Researcher: The target is limonene-1,2-epoxide hydrolase from Sphingomonadales: MSAQRTVEDFLDAWSGGIDAIRCSFQGYFTDQTVWENVGMSTTVGAQQGLSIIDEFERTADMGAIIVDMMYIATDGNRVLTERIDRIMGKDGSEKLAIRLMGIFEVEGGKIVHWRDYFDTAPLTVSN

The starting nanobody is: EVQLVESGGGVVQPGGSLRLSCVASRIPAGLLFMAWYRQTPGNQRDWLATILLKDTKNYADSVKGRFTVSRDNAKNTVYLQMNSLRPEDTALYYCRDVFVLYWGQGTLVTVSS

Predicted starting complex, target first:
Amino acid sequence: MSAQRTVEDFLDAWSGGIDAIRCSFQGYFTDQTVWENVGMSTTVGAQQGLSIIDEFERTADMGAIIVDMMYIATDGNRVLTERIDRIMGKDGSEKLAIRLMGIFEVEGGKIVHWRDYFDTAPLTVSN
Amino acid sequence: EVQLVESGGGVVQPGGSLRLSCVASRIPAGLLFMAWYRQTPGNQRDWLATILLKDTKNYADSVKGRFTVSRDNAKNTVYLQMNSLRPEDTALYYCRDVFVLYWGQGTLVTVSS
């Protein structure tokens, strides 16, 4: 399975709901996978990564994440994405849309490193 | 690292009001998904309210109608306005962004006659 297909399958699973999101982290992460939300947090392994997912479920009543892929490119085992991650409530409403760039490093059909960069300027400076 | 500081706790009589503040610093994305929690001794922290970038707000049933979350981006601050306070609202109150993996010290609210 190509690096690009691995990332696409990982992200596409999120539309299937909370259980699908959890299964995707458990299936595509290793125990050493590093996920960076750059400037915010770094997690190692699926369990720490899933703590972020659990918080979204609790605080936003999240039921799924719909990923709109704007552009995707592959360089060897690295996959670069421009996407919008839409946090969908269990009631079907869109709670939040996060526009971001991400890079994934894939080895043996597993994500070993993942960094997401998103615009935080409106959140860290005055209006 | 992101730092979040809670303040505004104190002692108030039943039926009273308090406004808590959560001041963020060094936050590249800290106000994207801000939430308030409270904790009584021996219990897990309970989620109370969330405010998102577009000011979408969610509340736990236990506080809906009495508590209001709001944001002042010029001050990089999120507020929790607590009205009609009850003795069972006595707790240590925390704010946190979803992407932050640690808790601050919190601010104590005591509701007693």

How does it sit?

Modeller: All structures and outcomes here are computed, not measured. Numbering runs sequentially along each chain, without an antibody scheme.

The nanobody lies across a target helix, where its Arg96 and Tyr37 engage Glu55, while its Trp47 and Thr50 meet Thr59. Binder Phe33, Val98 and Phe99 gather around target Phe56, and Phe99 also makes a backbone hydrogen bond to target Ser41. CDR1 and CDR2 reach the target's Met40, Lys95, Leu96 and Leu123.

Researcher: With that as the parent sequence, what does Leu32Gln + Phe33His + Asn58Ile do?

Modeller: It ranks lower, with no reliable pose. In CDR1, Leu32 lies against target Leu96, Ile98 and Leu123, and Phe33 against Phe56, Ala60 and Leu96. Polar replacements probably suit that greasy surface poorly, though the change at Asn58, which only grazes the target, may contribute.

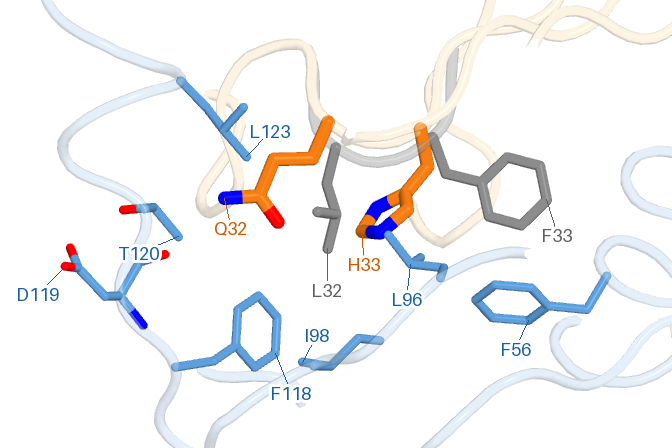
Phe33His and Leu32Gln overlaid on the parent's pose near target Phe56, Leu96 and Leu123, with old side chains gray, new ones orange and target residues blue. The close-ups each come from a single predicted structure, whose polar contacts are dashed; the text goes by what most predictions agree on, which may be fewer bonds.

Researcher: What about Gly30Ser + Val100Ile + Leu101Ile?

Modeller: This variant is predicted to be tolerated, without a gain, so the parent stays. In CDR3, Ile100 rests on target Met40, which valine only brushes, and position 101 shifts from target Ser41 to Ile52. Ser30 makes only glancing contact.

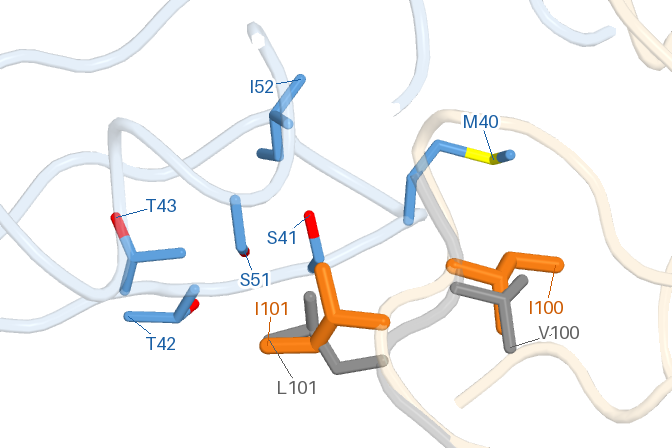
Leu101Ile and Val100Ile beside target Met40, Ser41 and Ile52.

Researcher: And Ala29Val + Leu53Phe + Phe99Val?

Modeller: It is a poorer predicted binder and has no dependable placement. The parent's Phe99 reaches target Asn37, Met40, Ile52 and Phe56, a span valine may be too short to cover. The variant also adds bulk at Ala29 and at Leu53, which touches target Leu123, so the cause is uncertain.

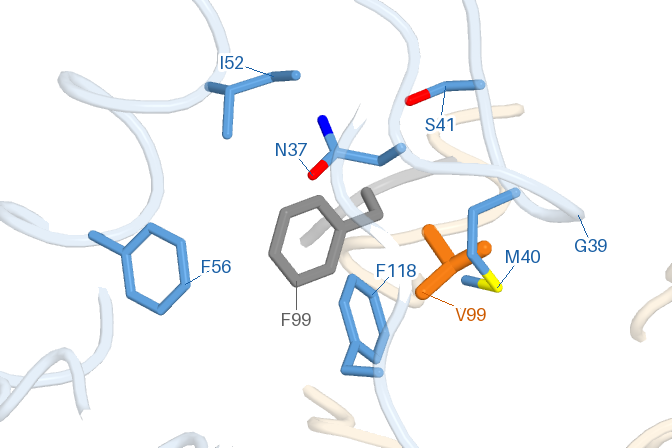
Phe99Val overlaid on the parent's pose, among target Met40, Ile52 and Phe56.

Researcher: How does Val100Arg fare?

Modeller: It ranks far higher and becomes the parent sequence. Arginine lies against target Met40, plausibly using the hydrocarbon part of its long side chain, while binder Phe99 loses contact with target Ile52. No new salt bridge appears, and Ile100 also reaches Met40, so the contacts don't explain the size of the gain.

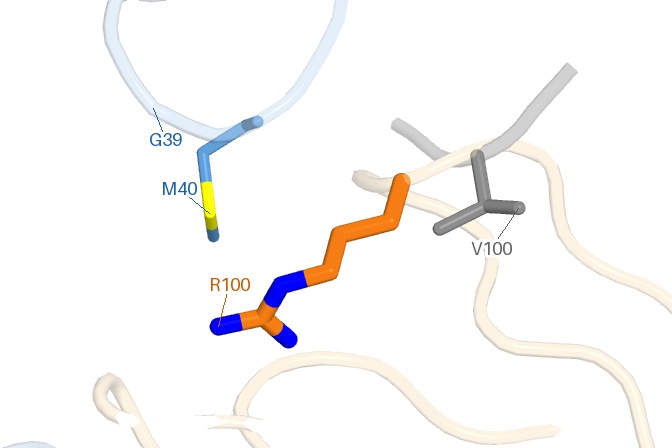
Val100Arg beside target Gly39 and Met40.

Researcher: What happens with Phe33Tyr + Leu52Tyr + Phe99Tyr?

Modeller: It is predicted to be severely damaging, leaving no credible pose. Both phenylalanines press on target Phe56, where added hydroxyls could be crowded or lack partners. Tyr52 also puts a ring where leucine meets target Lys95.

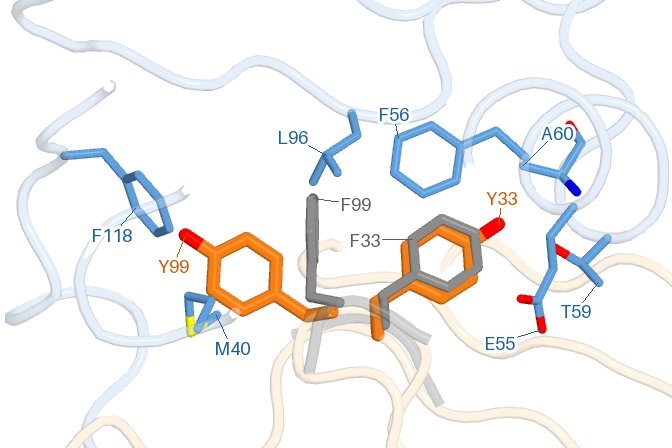
Phe99Tyr and Phe33Tyr overlaid on the parent's pose, around target Met40, Phe56 and Thr59.

Researcher: And Phe99Tyr alone?

Modeller: That ranks far lower too, again without a reliable pose. One hydroxyl is enough. Phe99 fits against target Met40 and Phe56, and I infer that this hydrophobic site cannot accommodate a longer, polar tip.

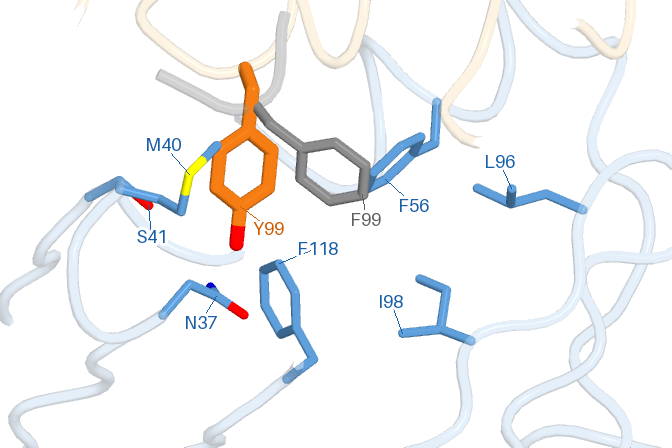
Phe99Tyr among target Met40, Phe56, Leu96 and Ile98.

Researcher: What does Arg96Gln do?

Modeller: It gives a much poorer predicted binder that cannot be placed with confidence. Arg96, in CDR3, forms a salt bridge with target Glu55. Glutamine can hydrogen-bond but is shorter and neutral, which suggests the charge pair anchors the interface.

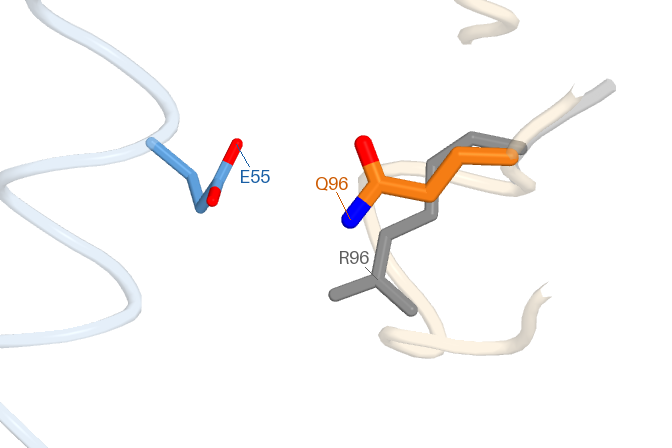
Arg96Gln beside target Glu55.

Researcher: How about Ala29Gln + Phe33Ser + Val98Leu?

Modeller: This ranks far lower, with no settled pose. Serine removes the ring covering target Phe56, Thr59 and Ala60. Leucine may crowd Val98's place against target Glu55 and Phe56, and glutamine enlarges a residue touching target Thr120. Any of these could be responsible.

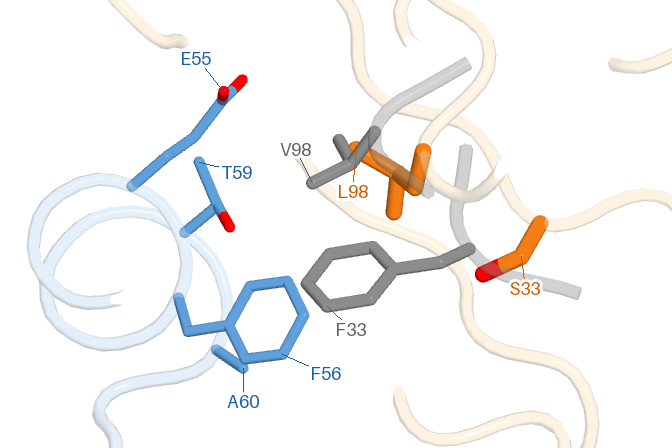
Val98Leu and Phe33Ser overlaid on the parent's pose, by target Glu55, Phe56 and Thr59.

Researcher: What about Pro28Gly + Ala29Phe + Leu32Ile?

Modeller: This CDR1 variant is predicted to be advantageous and becomes the parent sequence. Phe29 keeps alanine's contact with target Thr120 and adds Met40, a good partner for an aromatic ring. Ile32 holds target Leu96 but releases Leu123, and Gly28 has no lasting contact. Added packing and a more flexible loop are both possible reasons.

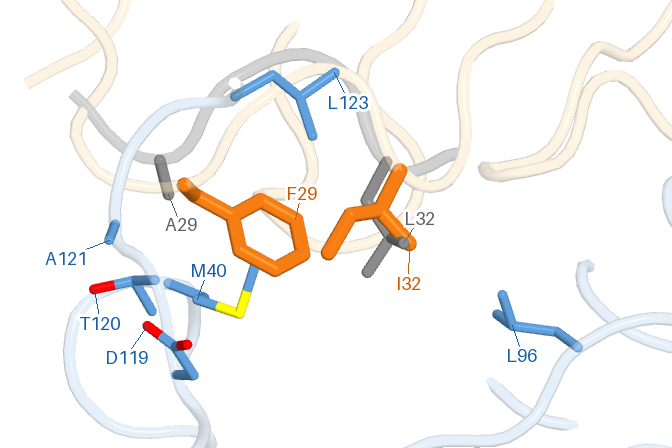
Ala29Phe and Leu32Ile near target Met40, Leu96 and Thr120.

Researcher: And Phe99Leu?

Modeller: It is predicted to be tolerated, ranking about level, and is not carried forward. Leucine keeps target Met40 and Phe56 but loses Leu96, Ile98 and the hydrogen bond to Ser41. In this parent, a smaller hydrophobic side chain apparently suffices.

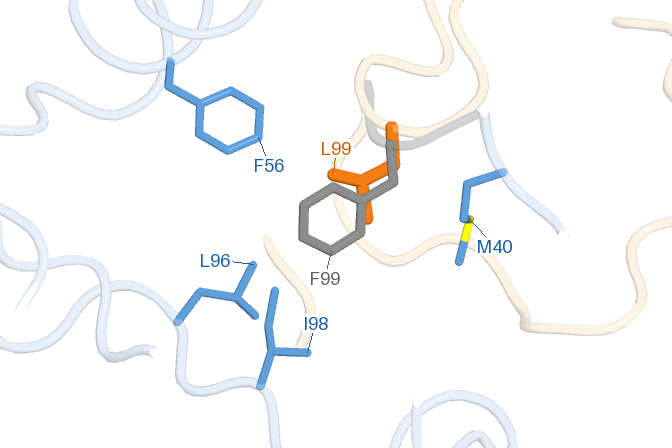
Phe99Leu against target Met40, Phe56, Leu96 and Ile98.

Researcher: What comes of Phe29Tyr + Ile32Val + Thr56Ser?

Modeller: A poorer predicted binder. Tyr29 loses the packing on target Met40 and Thr120, and binder Phe99 loses its bond to target Ser41. Val32 touches target Leu96 and Leu123, while Ser56, like threonine, only skims target Lys95. The lost packing is a plausible cause, but it isn't isolated.

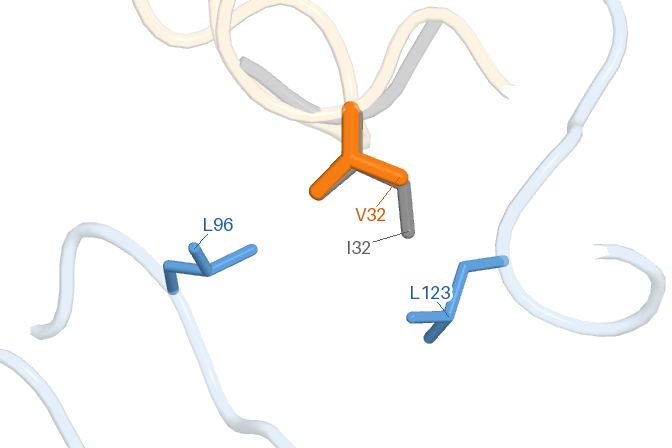
Ile32Val beside target Leu96 and Leu123.

Researcher: How does Gly30Gln + Leu53Ile + Lys54Asn do?

Modeller: It ranks higher and is the new parent sequence. In CDR2, Lys54 has no steady contact, whereas Asn54 hydrogen-bonds to the backbone of target Lys95 and touches Val125. Removing a positive charge near that lysine may also help. Gln30 and Ile32 now reach target Thr120, and Ile53 keeps Leu123. Binder residues 32, 53 and 99 all leave target Leu96, and Phe99 also leaves Met40. The credit belongs to the substitutions as a set.

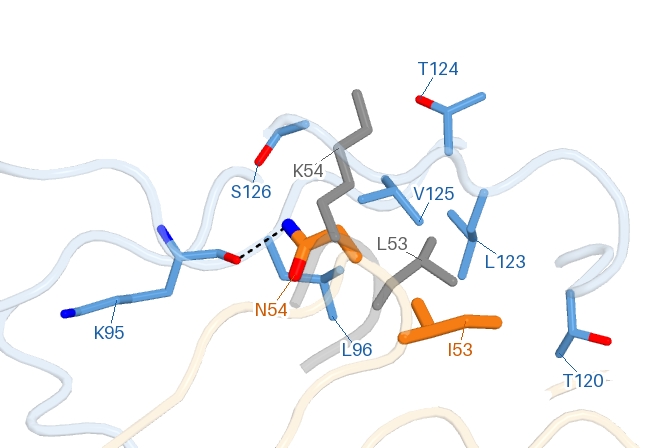
Leu53Ile and Lys54Asn near target Lys95, Leu123 and Val125.

Researcher: What about Phe29Trp + Phe33Gly + Phe99Ile?

Modeller: It is predicted to be heavily damaging, and no trustworthy pose emerges. Phe29 has no steady contact in this parent, but Phe33 and Phe99 both cover target Phe56. Removing one ring and replacing the other with a branched side chain probably undermines that cluster.

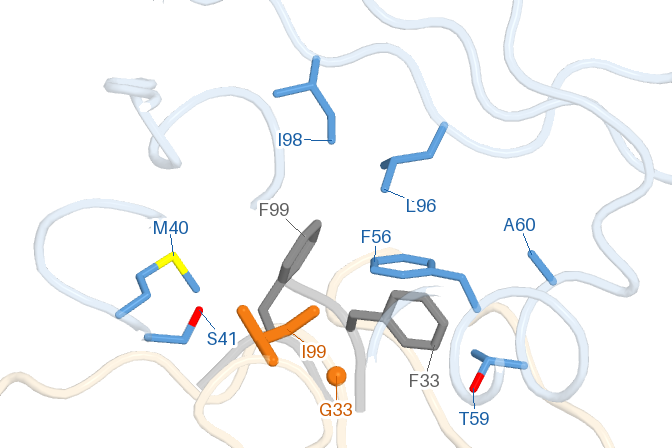
Phe99Ile and Phe33Gly around target Phe56, Ala60 and Ile98.

Researcher: And Phe99Leu in this parent?

Modeller: Here it ranks lower. Leucine keeps target Phe56 and the Ser41 hydrogen bond, trading Ile98 for Met40. That modest exchange doesn't clearly explain the drop, but a substitution tolerated in one background can evidently cost something in another.

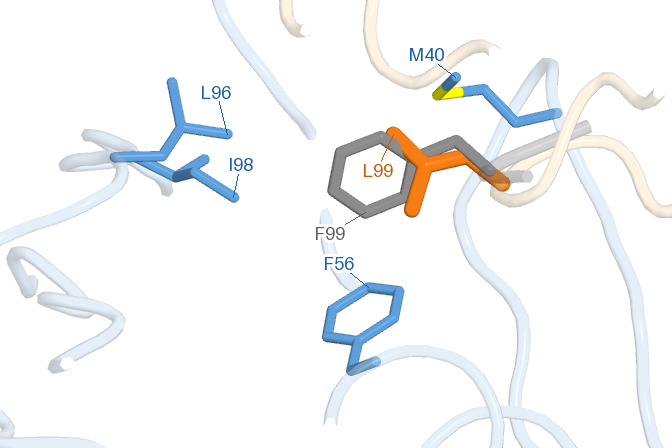
Phe99Leu among target Met40, Phe56 and Ile98.

Researcher: What does Leu52Phe do?

Modeller: The ranking is essentially unchanged, so leucine stays. The ring adds target Ala60 and Leu96 to the existing Lys95 contact. Binder Tyr37 and Asn58 gain contacts too, while Phe33 loses target Ala60. There seems to be room, but the extra contacts bring no predicted benefit.

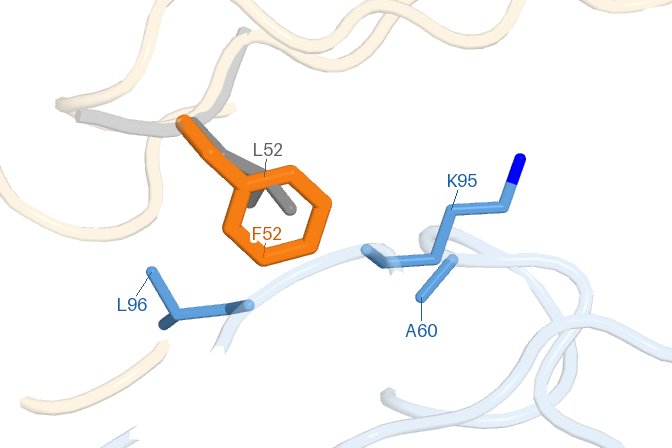
Leu52Phe by target Ala60, Lys95 and Leu96.

Researcher: And Asp55Gly?

Modeller: It is predicted to be tolerated, and the parent stands. Binder Asp55 only brushes target Val125, and glycine makes no steady contact, so this CDR2 side chain seems to contribute little.

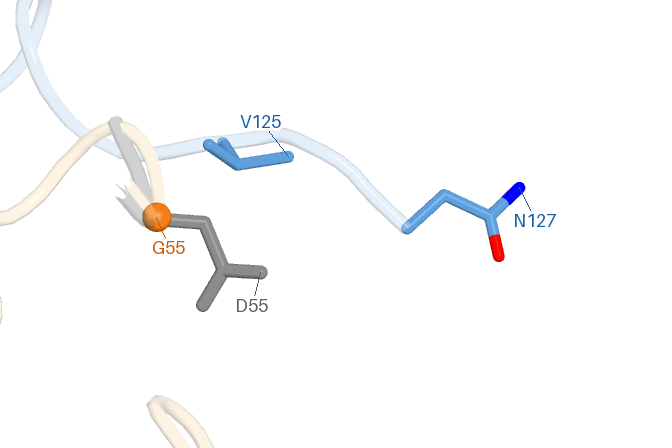
Asp55Gly near target Val125 and Asn127.

Researcher: How about Thr50Val + Asp55Asn + Arg96Ile?

Modeller: That is a far poorer predicted binder, with no convincing pose. Valine lacks the hydroxyl with which Thr50 can bond to the backbone of target Thr59, and isoleucine cannot pair with target Glu55. Given Arg96Gln, losing the salt bridge may be enough, while position 55 is a less likely cause.

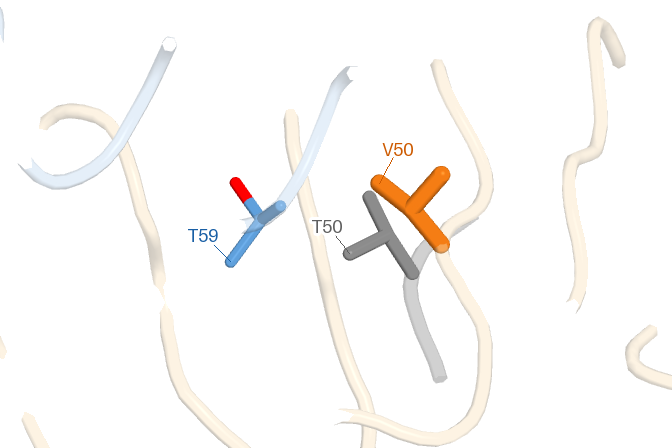
Thr50Val beside target Thr59.

Researcher: What happens with Thr56Glu?

Modeller: It ranks far lower. Glutamate forms a salt bridge with target Lys95, but gives up threonine's hydrogen bond to that residue's backbone. Binder Ile32 also loses target Met40, and Phe99 loses its bond to target Ser41. I infer that the longer, charged side chain shifts the fit at a cost the salt bridge cannot repay.

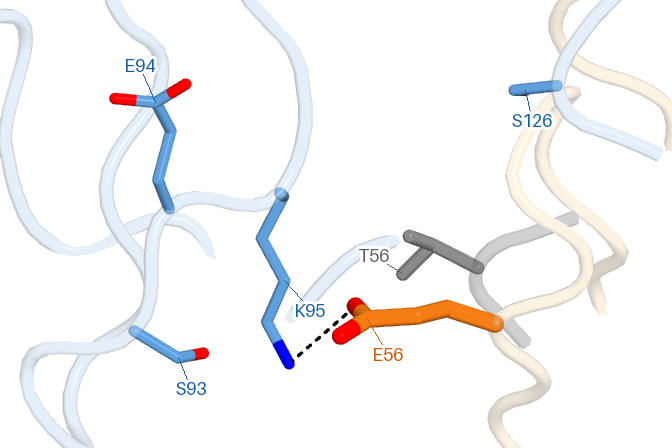
Thr56Glu near target Glu94 and Lys95.

Researcher: Which design comes out best overall?

Modeller: The one carrying Pro28Gly + Ala29Phe + Gly30Gln + Leu32Ile + Leu53Ile + Lys54Asn + Val100Arg. It ranks far above the start, with a confidently predicted interface.

Its sequence is: EVQLVESGGGVVQPGGSLRLSCVASRIGFQLIFMAWYRQTPGNQRDWLATILINDTKNYADSVKGRFTVSRDNAKNTVYLQMNSLRPEDTALYYCRDVFRLYWGQGTLVTVSS

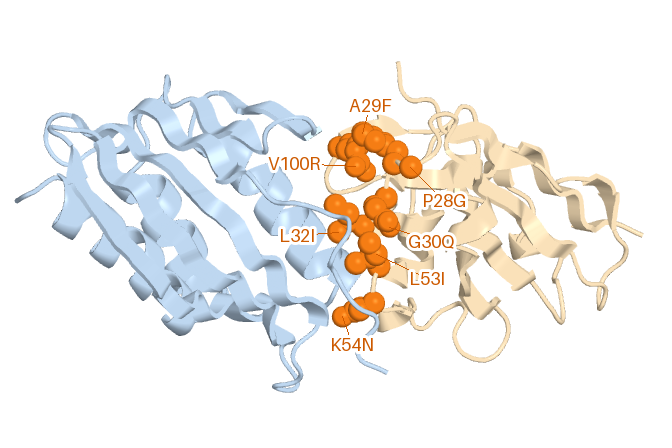
The final complex, with the target pale blue, the binder pale orange and side chains that differ from the start as orange spheres.

Researcher: So what does this target want from a binder?

Modeller: The predictions favor arginine at binder position 96 to pair with target Glu55, and hydrophobic cover for target Phe56 from Phe33, Val98 and Phe99. Arg100, beside target Met40, gives the clearest single gain. Around that core, they favor small polar side chains that hydrogen-bond to the target's backbone: Thr50 and Asn58 at Thr59, and Asn54 and Thr56 at Lys95. Hydrophobic residues at binder positions 32 and 53 cover the target's Thr120 and Leu123, although their individual value is untested. Positions 52 and 55 allow some variation.

The predictions argue against neutralizing Arg96, adding a hydroxyl to Phe99, or putting glutamate at binder position 56. Every variant replacing Phe33 also ranks lower, though always alongside other substitutions.